Designing a nanobody against a Sulfurisphaera ribbon-helix-helix protein

One lysine on the target does two jobs in the starting model: its hydrocarbon stem lies against binder side chains, and its charged tip pairs with a binder aspartate. It belongs to a putative DNA-binding ribbon-helix-helix protein from Sulfurisphaera, possibly shown here as just one domain.

Target: MKISIPKEWYEILLKISKDRKVKFNDLVIQIYNSSECLNLQYVEPTKYKNINVECECKDLIKHLKYYLFCLHE

Starting nanobody: QVQLVESGGGLVQTGGSLRLSCAASGRTSSIKAMGWFRQAPGKEREFVSSILLSDGSTFYANSVKGRFTISRDNAKNTVYLQMNSLKAEDTAVYYCAASNLDTEFTYIRYLYDYWGQGTQVTVSS

Computed backbone of the complex, before any changes:
Amino acid sequence: MKISIPKEWYEILLKISKDRKVKFNDLVIQIYNSSECLNLQYVEPTKYKNINVECECKDLIKHLKYYLFCLHE
Amino acid sequence: QVQLVESGGGLVQTGGSLRLSCAASGRTSSIKAMGWFRQAPGKEREFVSSILLSDGSTFYANSVKGRFTISRDNAKNTVYLQMNSLKAEDTAVYYCAASNLDTEFTYIRYLYDYWGQGTQVTVSS
Repeated sequence: MKISIPKEWYEILLKISKDRKVKFNDLVIQIYNSSECLNLQYVEPTKYKNINVECECKDLIKHLKYYLFCLHE
Repeated sequence: QVQLVESGGGLVQTGGSLRLSCAASGRTSSIKAMGWFRQAPGKEREFVSSILLSDGSTFYANSVKGRFTISRDNAKNTVYLQMNSLKAEDTAVYYCAASNLDTEFTYIRYLYDYWGQGTQVTVSS
């Protein structure tokens, strides 16, 4: 699936992927199935990046937002 | 490995000034950004200021713009935070941080790889 996410979200996720030595797509699937969150400070984004993810993940952007910021919606 | 050591903290009156220093040692050639964060008791660590080592670009939290200035000494792998017009709300432990990433998102604490032990800044009236 193709999704548009804030560029800063992508950079954080890419760093997590590298730190954990997990492929980016596998990390996204792990996050989709996780209840944990990082509680980073949320700032309204202005720049976006299109990414391809091999996942049939409903509401994936919501799950990514929760994981990064502990924010619902 | 990179080690960061802060210095220059202390007690100062409102309206006063302090200059913090952060010396980086070890494998410093990998560092692409350096910055300052602060943490008041009971609060989350928050971004203060940063500098990209590639082009010298500087960034500031809105709460410190016009009062704080970040600078660097390339020869010594040292960054400085000049803090002027200090307010009570500036009271915190100030942490130096360094990142291996050349990124514009320097306000995001997760993107920093190395952290100092912190130096206390106390602003009294």

All structures and binding outcomes here are computed, and none is measured. Numbering is sequential along each chain and follows no antibody scheme.

That lysine, K15, shares a helix with target K7, E8, E11, I12 and I16, while target loops supply L40, V43 and K47. The nanobody meets this surface through its CDR3 loop. Mutations are always in the binder. Each variant is built on and compared with the reference, the best design so far, and its mutations are kept only if it does better.

1. The first mutation is F105->I, and predicted binding worsens. Binder F105 rests against target K7, E8 and E11, whereas the isoleucine variant cannot be placed reliably. Charged residues have nonpolar stems, and a flat ring may cover these better than a shorter, branched chain.

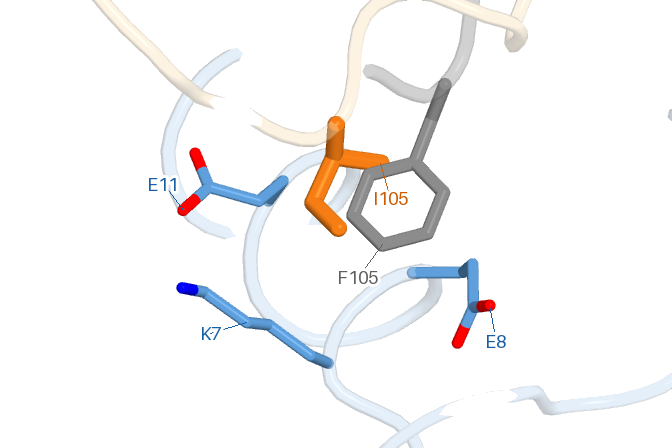
F105->I beside target K7, E8 and E11, with the old side chain gray, the new one orange and target residues blue. Throughout, dashed lines are the polar contacts of just the one model drawn; some don't hold up in repeat predictions, and the text doesn't count them.

2. The F105->Y/D113->E variant's predicted affinity probably sinks far below the reference's. Tyrosine adds a hydroxyl to the ring lying on target K7, E8 and E11, and glutamate lengthens the side chain that pairs with target K15. Both are conservative changes, yet no dependable pose emerges, and either could be responsible.

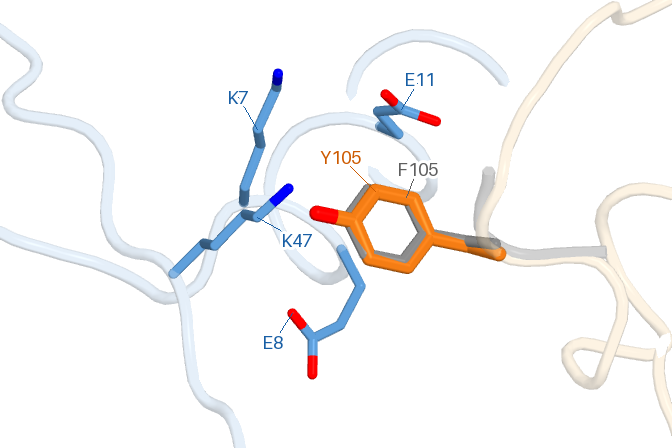
F105->Y with target K7, E8, E11 and K47.

3. In the Y107->V variant, the modelled bond with the target is much weaker than in the reference. Binder Y107 leans on target V43; with valine, the binding geometry is uncertain. Valine is hydrophobic but may be too short to fill the space.

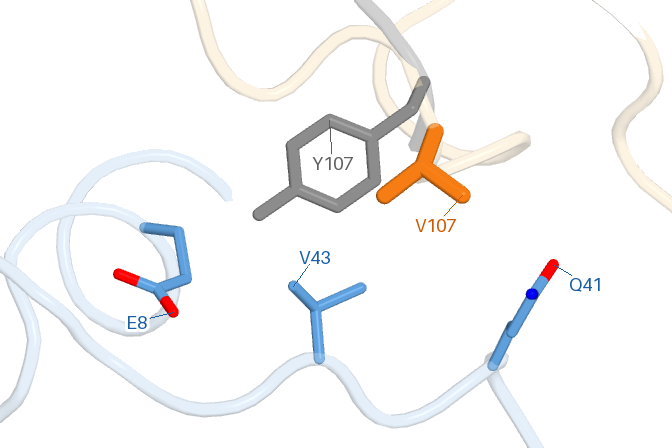
Y107->V with target E8, Q41 and V43.

4. Y107->F/D113->F in the binder is predicted to weaken binding sharply, and no trustworthy pose results. Position 107 keeps a ring but loses its hydroxyl, and position 113 loses the charge that pairs with target K15. Losing that salt bridge is a plausible cost, but the two effects cannot be separated.

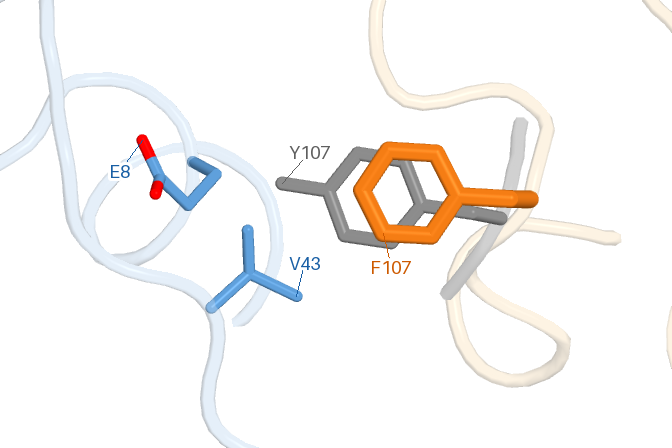
Y107->F with target E8 and V43.

5. The R109->I/Y112->T variant is classed by prediction as affinity-enhancing and becomes the reference. Binder R109 touches target L40 and hydrogen-bonds to the backbone of N39, while isoleucine holds no lasting contact. Position 112 has none before or after. Elsewhere, binder I108 gains contact with target V43, and binder L111 with target E11. The loop may be settling more snugly, though neither mutation can be credited alone.

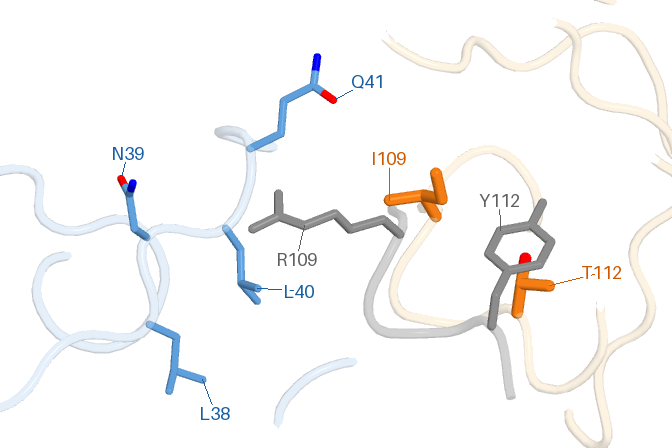
R109->I/Y112->T, with target L38, N39, L40 and Q41 drawn.

6. Y110->F improves predicted affinity and is carried forward. Both rings lie against target I12, K15, I16 and L40, so the contacts alone do not explain the gain. This patch is largely hydrophobic, and removing the hydroxyl may spare the cost of taking a polar group out of water.

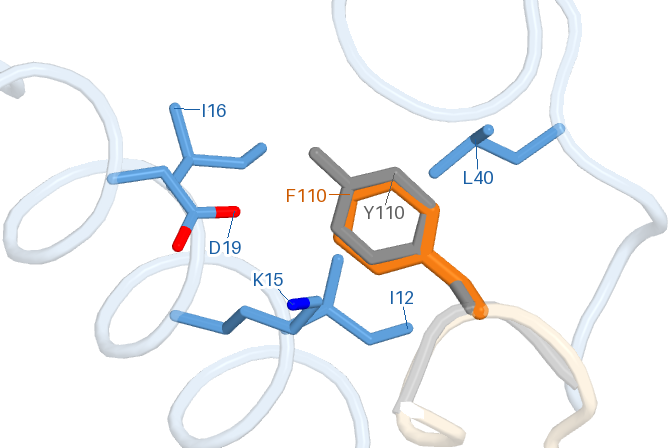
Y110->F with target I12, K15, I16, D19 and L40.

7. With T103->Y/I109->A, predicted binding worsens greatly. Binder T103 hydrogen-bonds to target E11, whereas I109 has no persistent partner. The variant's pose is unresolved. Replacing a small hydrogen-bonding residue with a bulky ring is the likelier cause, but this pair cannot establish it.

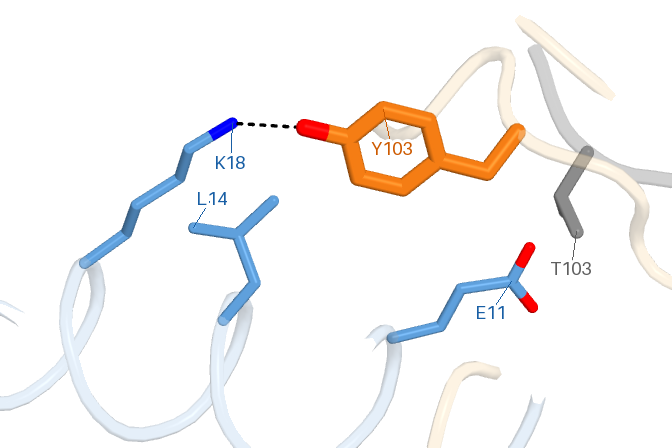
T103->Y with target E11, L14 and K18.

8. The I108->F/L111->F variant's computed affinity probably falls well below the reference's. Binder I108 fits against target E8, I12 and V43, and binder L111 against E11, I12 and K15. With two rings in their place, the complex is not modelled convincingly. One or both may be too bulky for the space around target I12.

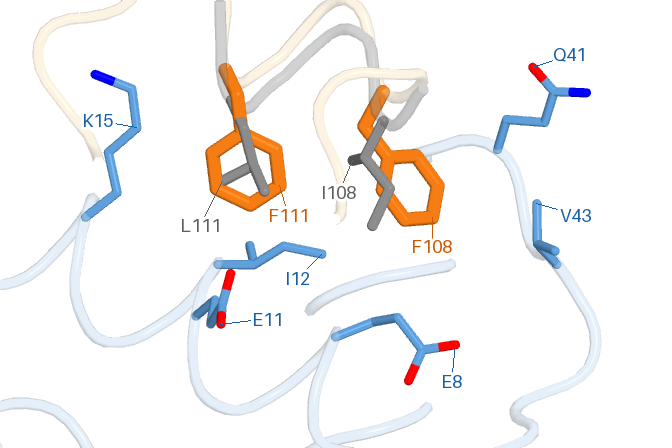
I108->F/L111->F with target E8, E11, I12, K15, Q41 and V43.

9. With T103->Y alone, the predicted bond with the target is far weaker than in the reference, and the pose is unreliable. This mutation is therefore enough to account for variant 7. Tyrosine also has a hydroxyl, but holds it much farther from the backbone, probably unable to reproduce threonine's bond to target E11.

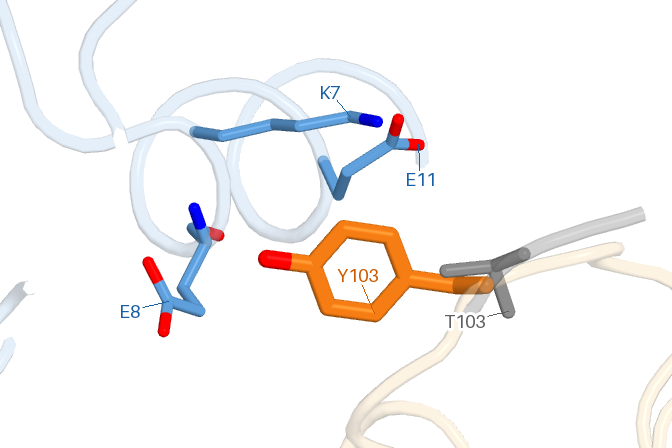
T103->Y with target K7, E8 and E11.

10. L101->V/I109->A/T112->Y is predicted to strengthen binding and becomes the reference. Binder L101 grazes target K18, while valine has no stable contact. Position 109 stays free of the target, and the restored Y112 brushes target K15. The clearest gain lies outside CDR3, where the binder's framework E44 now packs against and hydrogen-bonds to target Q41. A shift in how the nanobody sits could explain this, but no single mutation is isolated.

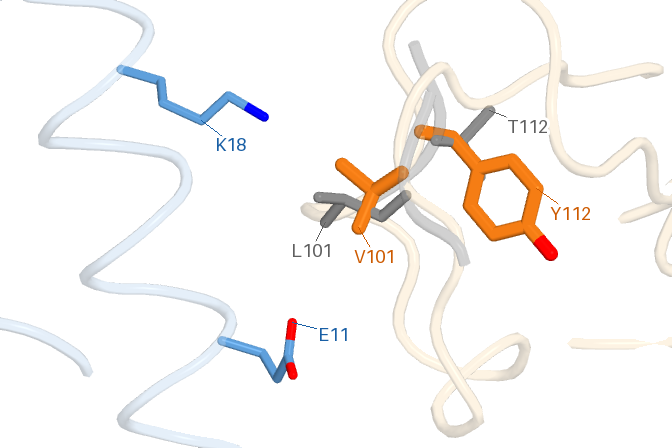
L101->V and T112->Y, with target E11 and K18 drawn.

11. For V101->L/E104->D, the predicted class is strongly affinity-reducing. In the reference, binder E104 forms salt bridges with target K7 and K47 and also lies along K47. Aspartate loses both bridges and only skims K47. Leucine at 101 adds a light touch on target K15. Since earlier references carry that leucine, the likelier cause is an acid one methylene too short to reach the lysines.

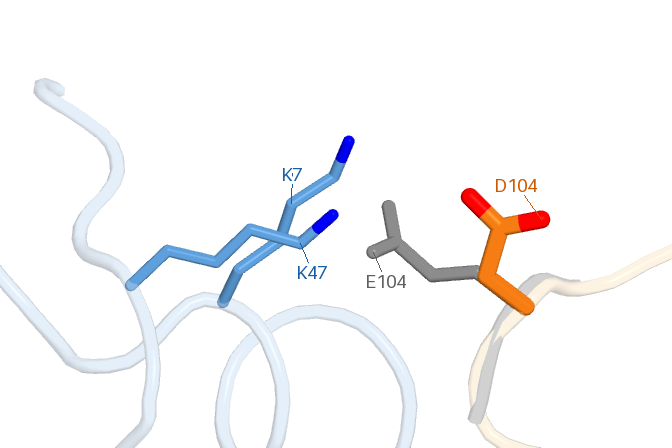
E104->D with target K7 and K47.

12. Y107->I greatly weakens predicted affinity. Binder Y107 now makes only glancing contact with target E8, V43 and T46, and isoleucine keeps just the touch on V43. Such light contacts hardly explain so large a loss. Together with variant 3, this suggests that tyrosine supports the loop's shape in a way branched aliphatic residues cannot.

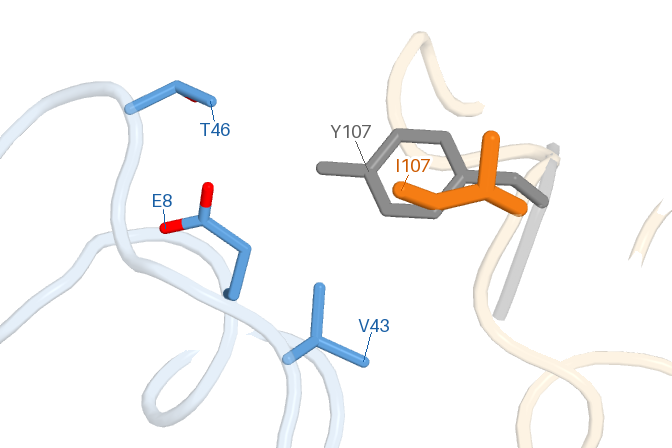
Y107->I with target E8, V43 and T46.

13. For F105->D, predicted binding deteriorates severely, leaving no credible pose. The reference's ring covers target K7, E8, E11 and K47. Aspartate offers little nonpolar surface and would bring a negative charge near the two glutamates, which probably outweighs any attraction to the lysines.

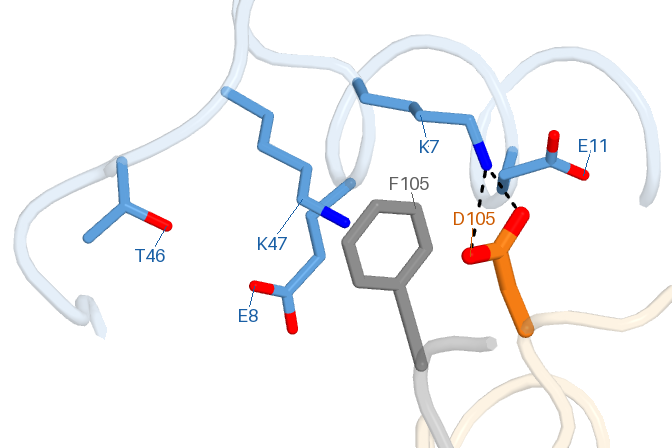
F105->D with target K7, E8, E11, T46 and K47.

14. The Y107->S/F110->W variant's expected affinity probably drops far below the reference's, and its placement is uncertain. Serine removes the ring near target E8, V43 and T46, while tryptophan enlarges the one against I12, K15, I16 and L40. Position 107 is already sensitive, so this says little about tryptophan itself.

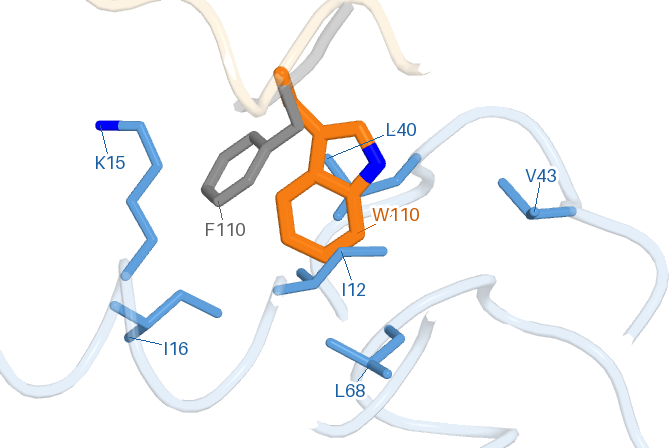
F110->W, laid onto the earlier design's pose, with target I12, K15, I16, L40, V43 and L68.

15. In the V101->E/F105->H/F110->W variant, the modelled bond with the target is much weaker than in the reference. No clear pose survives. Glutamate adds charge at a position without steady contacts, histidine puts a smaller, polar ring over target K7, E8, E11 and K47, and tryptophan may crowd target I12 and I16. Any of them could contribute.

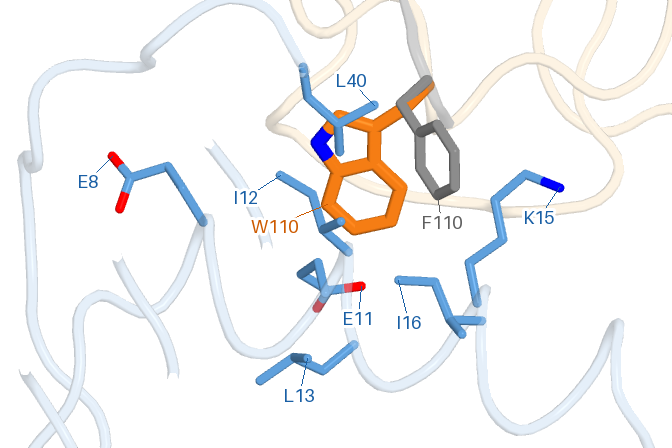
F110->W, laid onto the earlier design's pose, with target E8, E11, I12, L13, K15, I16 and L40.

16. Y107->V/L111->W is predicted to weaken binding markedly, with no well-defined pose. Valine repeats the substitution that costs so much in variant 3. Tryptophan may also overfill the space binder L111 occupies against target E11, I12 and K15, but its share is unknown.

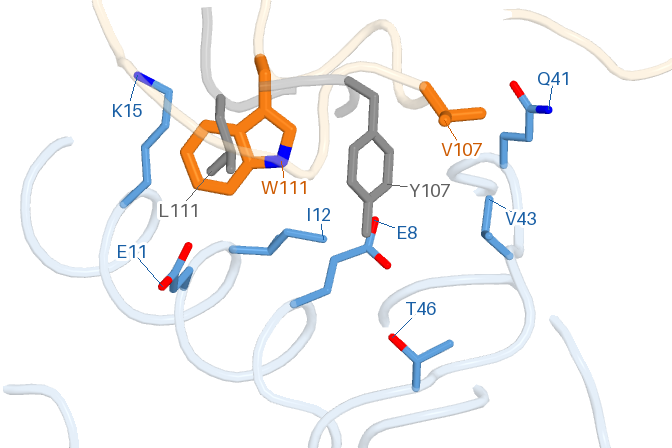
Y107->V/L111->W with target E8, E11, I12, K15, Q41, V43 and T46.

The best design overall is variant 10. It differs from the start by L101->V/R109->A/Y110->F, has a confidently modelled interface, and is predicted to bind far better.

Final nanobody: QVQLVESGGGLVQTGGSLRLSCAASGRTSSIKAMGWFRQAPGKEREFVSSILLSDGSTFYANSVKGRFTISRDNAKNTVYLQMNSLKAEDTAVYYCAASNVDTEFTYIAFLYDYWGQGTQVTVSS

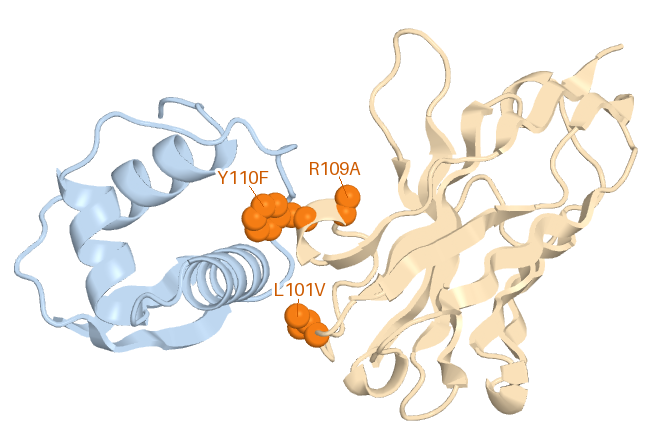
The whole final complex, with the target pale blue, the binder pale orange and side chains that differ from the start as orange spheres.

Against this target, the predictions favor a hydrophobic center flanked by acids that reach its lysines. The center is binder F110 on target I12, K15, I16 and L40, with aliphatic I108 and L111 also closing on I12. Binder F105 supplies a nonpolar ring over target K7, E8, E11 and K47. Binder E104 has the length to bridge target K7 and K47, D113 pairs with target K15 despite the nearby like charge of D19, and the binder's framework E44 hydrogen-bonds to target Q41.

The predictions also favor keeping binder T103 and Y107, while position 109 needs no direct contact. They disfavor a hydroxyl on the ring at 110, isoleucine or aspartate at 105, branched aliphatic residues at 107 and tyrosine at 103. Larger rings at 108, 110 and 111, a shorter acid at 104 and replacements at 113 also look unpromising, though each is tested only alongside other mutations.